Scientist: A phenylalanine on one strand of the target, the Helicobacter lipopolysaccharide transport protein LptA, meets both a strand and the helix of an 81-residue minibinder.

The target is: MKKLSILIPILAHILMGAEKLEVNAKTFQSDDKTNLIELNTDVFIKKANDKLWAQKVIIKTDKKRKPLEYTATGDVKFYVETQDGRKINGSAQKVVYDTIADEYRLYDNAKIQEKDSPNTITGEFMTLNNKNGQAYSQGAKDKPTTLIFLLDEEEDTKDSQSTSNKKQKKQ

The starting binder is: MITVKKLKKGVYEATVDGKKYTVELEVVKDKKKGRIVEISIYENDEVVGKSLHLLGDKKLKEKDVPAAVAEHVAAVKVLNS

Modelled complex:
């Protein structure tokens, strides 16, 4: 009489929309005066294979509702597949994604690890470029900027992705 | 400008900057999680986003549904941009 009929149509729609956007939170608020969208408490965002978990997400837009900047706070974790095919896990207390620079900035207890790699890069502040999957650590106060490259797992192939450029570990 | 019109129980039409979306809401009550509003957003009969509004033990009052629809559509539109 009730539950079975309702659930079946919803599942069918989900299966047909394999790469749809999913957004979960306890509250959703937008403010056209400030061009901000605020997602609060137990936030989860999935777009394609990319995922984000946070306690709060603020989206800054232009006046045409195009996103300019995402700010996630509160035990932030994310998984992204970069344009060059790297699969990266990250975490921090605050993460800012700049849509124009296509760059993630991680603050406070930042960690970045390529999936299936034993190496984890950590720092007080880090950037992750989404175009090439390279991570950079910028120095704390009165320290020089440090450049860090993610190490690839060996791909040992003559013709892997044609971009299996030699990823040199820090040897 | 976002406007929302109820089409029938659980189904709304949202208009965002001239573009129309069909929005379907389903309330699911889970023994552990409480009430969850599953919100499916369609453009031209194609799902363009899904969101969960986690209510816990609260209820979404009917008078507040259009505002909730507007907020969820606004977020989905921006996240798909």
């Amino acid at each position: 009489m009730k539950k079975l009929s309702i659930l079946i149509p919803i599942l069918a729609h989900i299966l047909m929309g394999a790469e749809k956007l999913e957004v979960n939170a306890k509250t959703f608020q937008s403010d056209d005066k400030t061009n901000l969208i605020e997602l609060n408490t137990d936030v989860f965002i999935k777009k394609a294979n990319d995922k984000l978990w946070a306690q709060k997400v603020i989206i800054k837009t232009d006046k045409k509702r195009k996103p300019l900047e995402y700010t996630a706070t509160g035990d932030v974790k994310f998984y992204v597949e970069t344009q060059d095919g790297r699969k990266i896990n990250g975490s921090a207390q605050k993460v800012v994604y700049d849509t124009i620079a296509d760059e993630y900035r991680l603050y406070d207890n930042a960690k970045i690890q390529e999936k299936d790699s034993p190496n984890t890069i950590t720092g007080e502040f880090m950037t992750l470029n989404n175009k090439n999957g390279q991570a950079y650590s910028q120095g704390a106060k009165d320290k020089p900027t440090t450049l860090i490259f993610l190490l690839d797992e060996e791909e040992d192939t003559k013709d892997s992705q044609s971009t299996s450029n030699k990823k040199q570990k820090k040897q | 400008m976002i406007t929302v019109k109820k089409l029938k129980k659980g189904v709304y039409e949202a208009t965002v900057d001239g573009k129309k979306y069909t929005v379907e809401l389903e309330v699911v009550k889970d023994k552990k999680k409480g009430r969850i509003v599953e919100i499916s957003i369609y453009e031209n009969d194609e799902v363009v986003g899904k969101s969960l509004h986690l209510l816990g033990d609260k209820k979404l009052k009917e008078k507040d549904v259009p505002a909730a629809v507007a907020e969820h559509v606004a977020a989905v539109k921006v996240l798909n941009s």

Colleague: Every structure here is modeled, and every verdict on binding is a prediction from that modeled interface, not a measurement. Each variant is built on, and compared with, the best design so far.

Scientist: Binder Leu79, on the helix, nestles among target Leu21, Val23, Ile45, Ile59 and Tyr70, and its backbone hydrogen-bonds to Lys47. What does L79V do?

Colleague: It is predicted to be very harmful, and no reliable binding pose emerges. Valine branches close to the backbone, which may suit this helical position poorly.

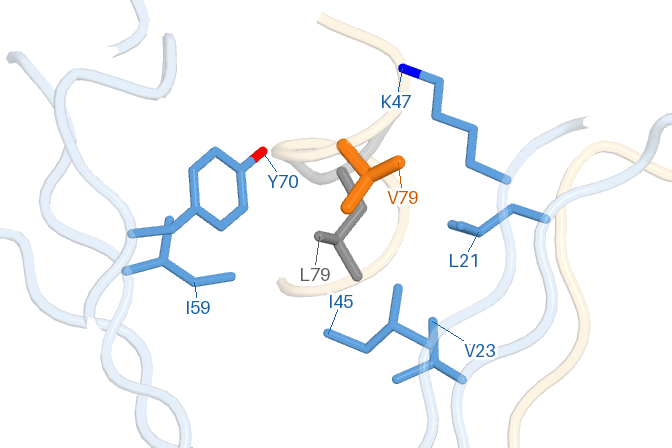
L79V overlaid on the earlier pose, with the old side chain gray, the new one orange, and target Leu21, Val23, Ile45, Ile59 and Tyr70 blue. Each close-up shows one of several predicted models, with close polar atoms joined by dashes; the description keeps to bonds found in a majority of the models.

Scientist: Binder Leu54 pairs its strand backbone with target Ala25 and touches Lys26. What about L54E?

Colleague: That is predicted to be helpful, and carries forward. Glu54 only grazes Lys26, and binder positions 52 and 54 lose their backbone pairing, though binder Val78 gains a backbone hydrogen bond to target Tyr70. A negative charge near the lysine may compensate.

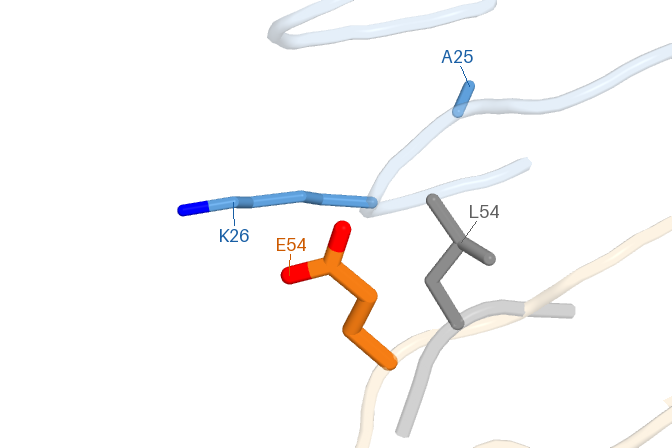
L54E beside target Ala25 and Lys26.

Scientist: And E71N? That helix glutamate rests against the target's phenylalanine, Phe28.

Colleague: It is kept, being predicted to be helpful. Asn71 touches target Phe28 and Gln29 and hydrogen-bonds to the backbones of Phe28 and Ser30. An amide both donates and accepts hydrogen bonds, which probably suits exposed strand backbone.

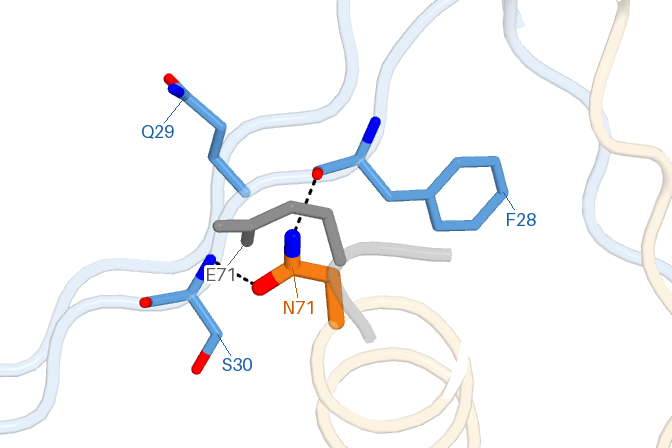
E71N with target Phe28, Gln29 and Ser30.

Scientist: Ser51, on the binder's pairing strand, contacts target Val23 and Phe28. How does S51W fare?

Colleague: Harmless, by prediction, but no better, so serine stays. Tryptophan meets the same residues while the pose shifts. New hydrogen bonds to target Ala25 may offset the one binder Asn71 loses to Phe28.

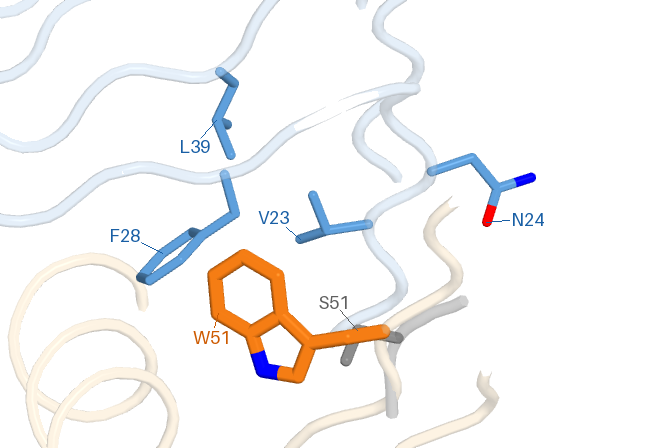
S51W among target Val23, Asn24, Phe28 and Leu39.

Scientist: Next door, binder Lys50 pairs its backbone with target Leu21 and Val23. What happens with K50F?

Colleague: The replacement is predicted to be harmful. The pairing survives, and the ring adds contacts with target His13, Ile14 and Lys20, so the contacts don't explain the setback.

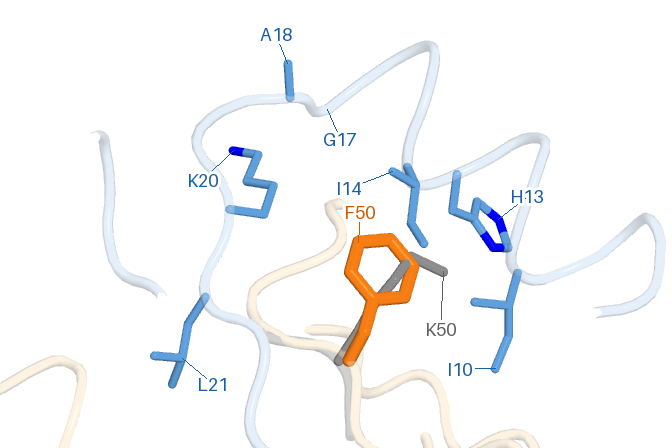
K50F near target His13, Ile14, Lys20 and Leu21.

Scientist: On the binder helix, Val76 leans on target Leu21. What of V76N?

Colleague: It is predicted to be harmful. Asparagine still reaches Leu21, but a polar amide is probably a poorer partner for that greasy side chain.

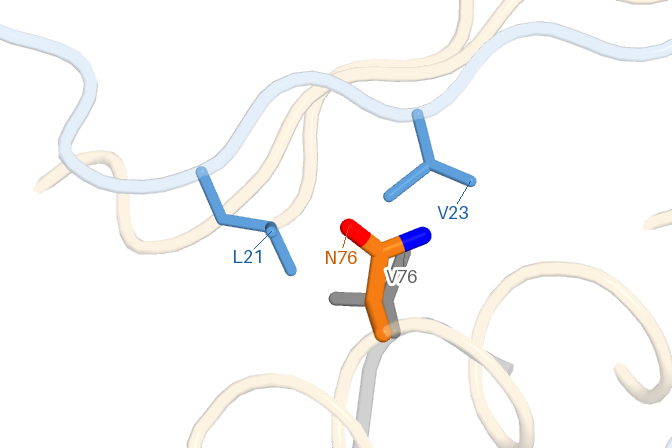
V76N beside target Leu21 and Val23.

Scientist: Further along the helix, Val78 sits against target Ile37, Ile59, Thr61 and Pro67. How about V78Y?

Colleague: Severely harmful is the prediction, with no dependable placement of the binder. The ring may be too large for this mostly nonpolar hollow.

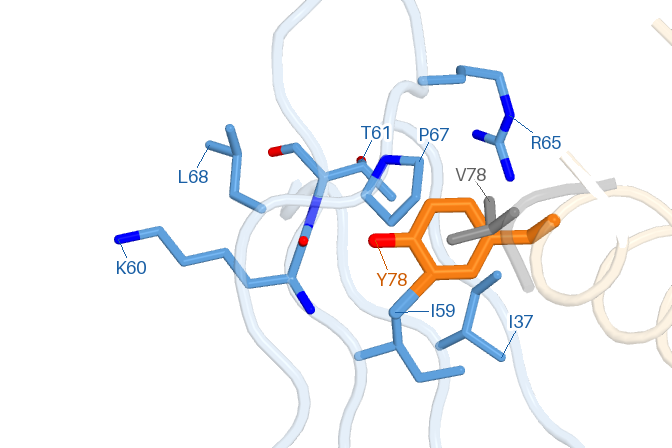
V78Y with target Ile37, Ile59, Thr61 and Pro67.

Scientist: Binder Val48, on the strand, brushes target Leu21, and binder Lys77, on the helix, touches target Arg65. What does V48I+K77V give?

Colleague: The pair is predicted to be helpful, and both are retained. The pose shifts: Ile48 still only brushes Leu21, Val77 has no lasting target contact, and binder Val78 leaves target Ile59. Removing a positive charge beside Arg65 might help, but neither replacement can be credited alone.

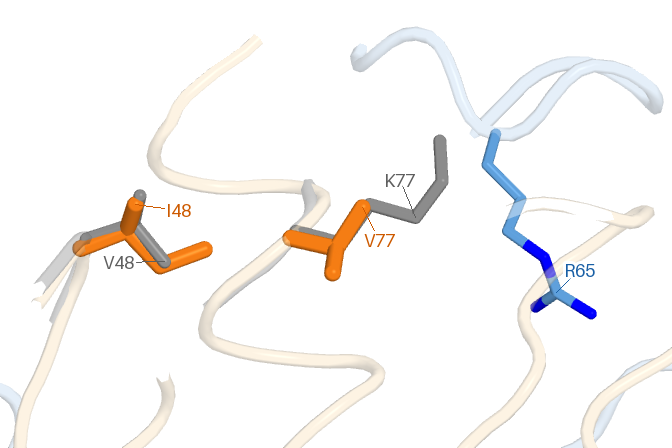
V48I+K77V with target Arg65.

Scientist: Back at binder Lys50, still paired with target Leu21 and Val23, what about K50P?

Colleague: Proline there is predicted to be harmful. It touches target Glu22 and keeps the bond to Val23, but loses the one to Leu21, plausibly because proline has no backbone amide hydrogen to donate.

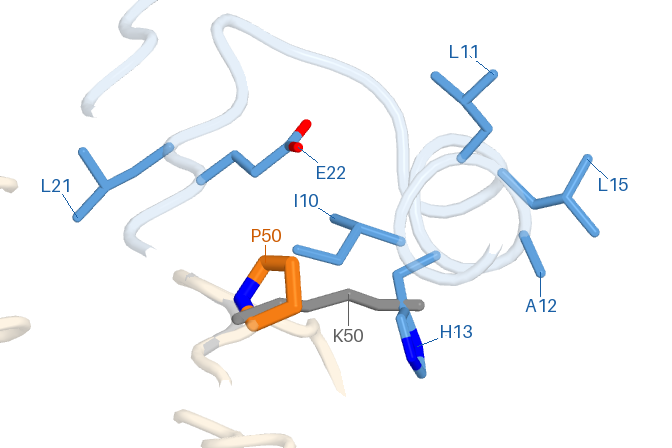
K50P near target Leu21 and Glu22.

Scientist: And S51K, where the binder's serine lies against target Val23 and Phe28?

Colleague: That is predicted to be very harmful, leaving no trustworthy pose. Since tryptophan is tolerated, the likely trouble is charge against a nonpolar patch, more than size.

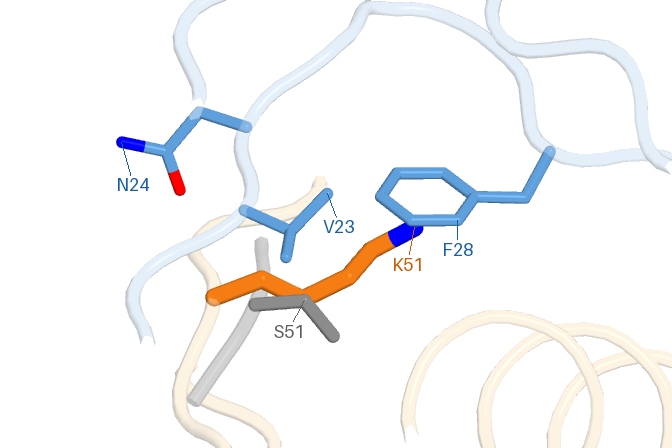
S51K overlaid on the earlier pose, beside target Val23, Asn24 and Phe28.

Scientist: Binder Val78 now contacts target Ile37, Thr61 and Pro67. What follows from V78K?

Colleague: It too is predicted to be strongly harmful, and the binder's position becomes uncertain. Taken with tyrosine, lysine suggests that this hollow needs something compact and nonpolar.

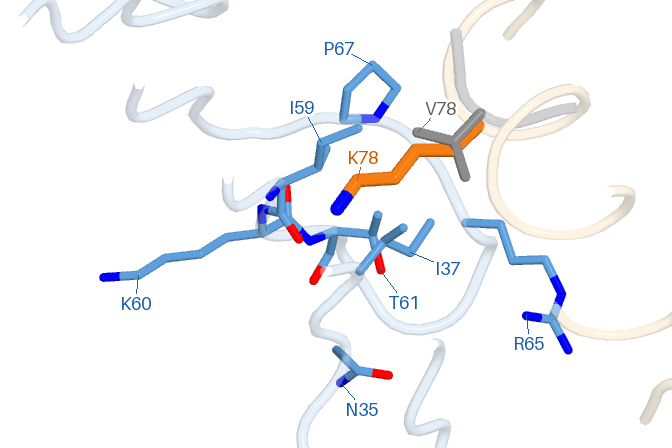
V78K overlaid on the earlier pose, among target Ile37, Thr61, Arg65 and Pro67.

Scientist: Glu24, on another binder strand, has no consistent target contact. What does E24V change?

Colleague: It is predicted to be harmless, with no real gain, and is left out. Valine finds no steady partner either, which probably explains why.

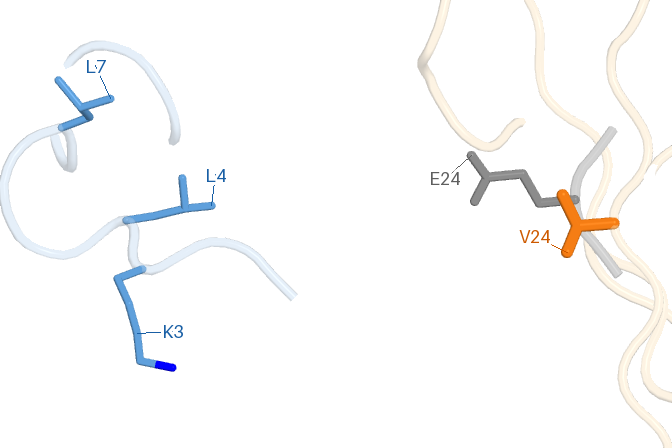
E24V with target Lys3, Leu4 and Leu7.

Scientist: Binder Asn71 bonds to the backbones of target Phe28 and Ser30, and binder His72 touches Phe28. How does N71Y+H72L do?

Colleague: Together they are predicted to be very harmful. Both still touch Phe28, and Tyr71 meets target Gln29 and Ser30, but the asparagine's hydrogen bonds vanish and binder Ser51 loses its packing. Those losses may matter, though the blame cannot be divided.

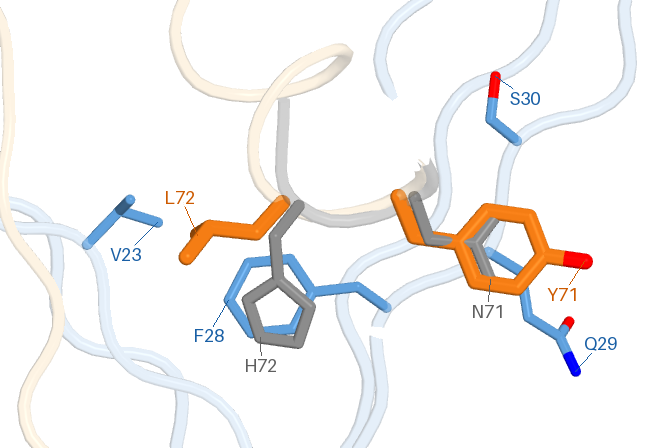
N71Y+H72L with target Val23, Phe28, Gln29 and Ser30.

Scientist: Binder Leu79 still sits among target Leu21, Val23, Ile45, Ile59 and Tyr70. What about L79S?

Colleague: Serine is predicted to be harmless but no improvement, so leucine remains. It keeps the Leu21 contact and the backbone bond to target Lys47, and a new hydrogen bond to Tyr70 may offset the lost packing. Lost bulk alone therefore seems not to explain the valine result, though the surrounding design now differs.

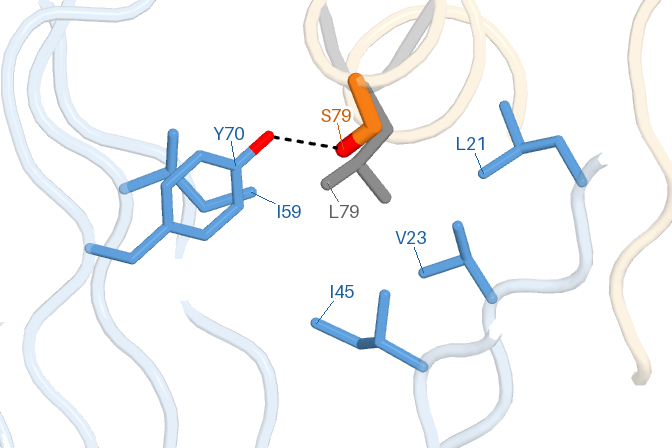
L79S among target Leu21, Val23, Ile45, Ile59 and Tyr70.

Scientist: In the binder, strand residue Glu26 has no steady target partner, and loop residue Val47 skims target Lys20. And E26Y+V47Q?

Colleague: The predicted effect is neutral, and neither is adopted. Gln47 lies against Lys20 and hydrogen-bonds to it, while Tyr26 stays unengaged. Competition from water may leave that bond worth little.

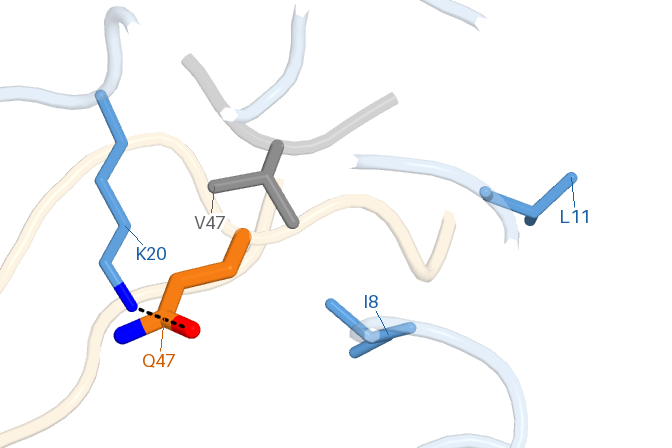
V47Q near target Ile8, Leu11 and Lys20.

Scientist: Ala68, on the binder helix, makes no lasting target contact. What does A68I do?

Colleague: It is predicted to be helpful, and is kept. Isoleucine makes no lasting contact either, so the interface offers no explanation. It might steady the binder's own fold.

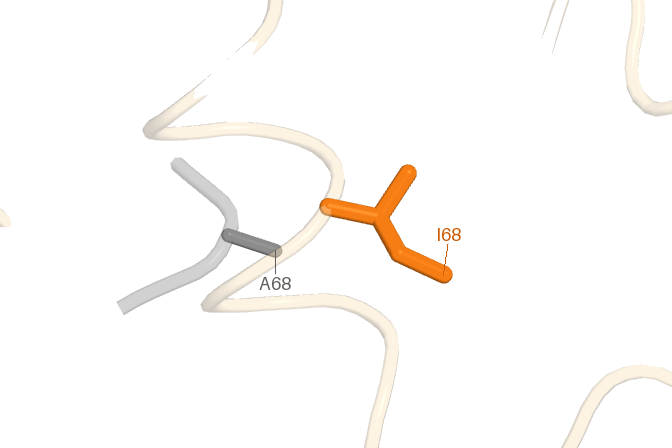
A68I, with no target residue close enough to show.

Scientist: Which design comes out best overall?

Colleague: The one carrying V48I+L54E+A68I+E71N+K77V, which has a confidently modeled interface and is predicted to bind far better than the start.

Its sequence is: MITVKKLKKGVYEATVDGKKYTVELEVVKDKKKGRIVEISIYENDEVIGKSLHELGDKKLKEKDVPAIVANHVAAVVVLNS

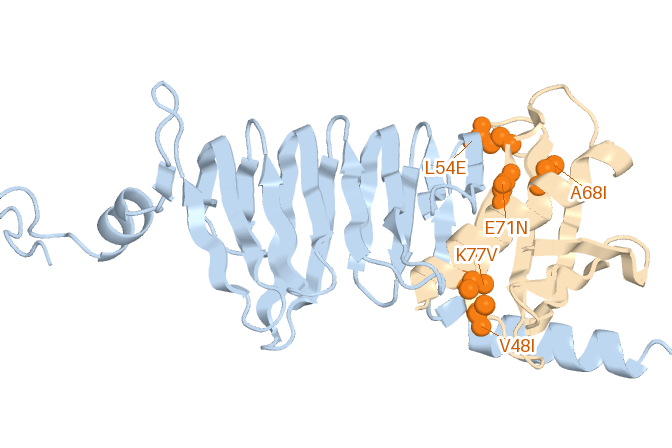
The final complex, with the target pale blue, the binder pale orange, and side chains that differ from the start as orange spheres.

Scientist: So what does this target want from a binder?

Colleague: The predictions favor a strand and a helix working together. On the strand, binder position 50 pairs with the backbones of target Leu21 and Val23, with lysine preferred to phenylalanine or proline. Binder Ser51, His72 and Ala75 gather around target Phe28, while an amide at binder position 71 bonds to the nearby backbone.

Along the helix, they favor a nonpolar side chain at 76, a compact nonpolar one at 78, and either leucine or a hydrogen-bonding serine at 79. At the edges, the favored design has Glu54 near target Lys26 and Asp17 in a salt bridge with target Arg65.

They argue against lysine at binder position 51, bulk or charge at 78, valine at 79, and tyrosine and leucine together at 71 and 72. Extra contacts alone do not ensure better predicted binding.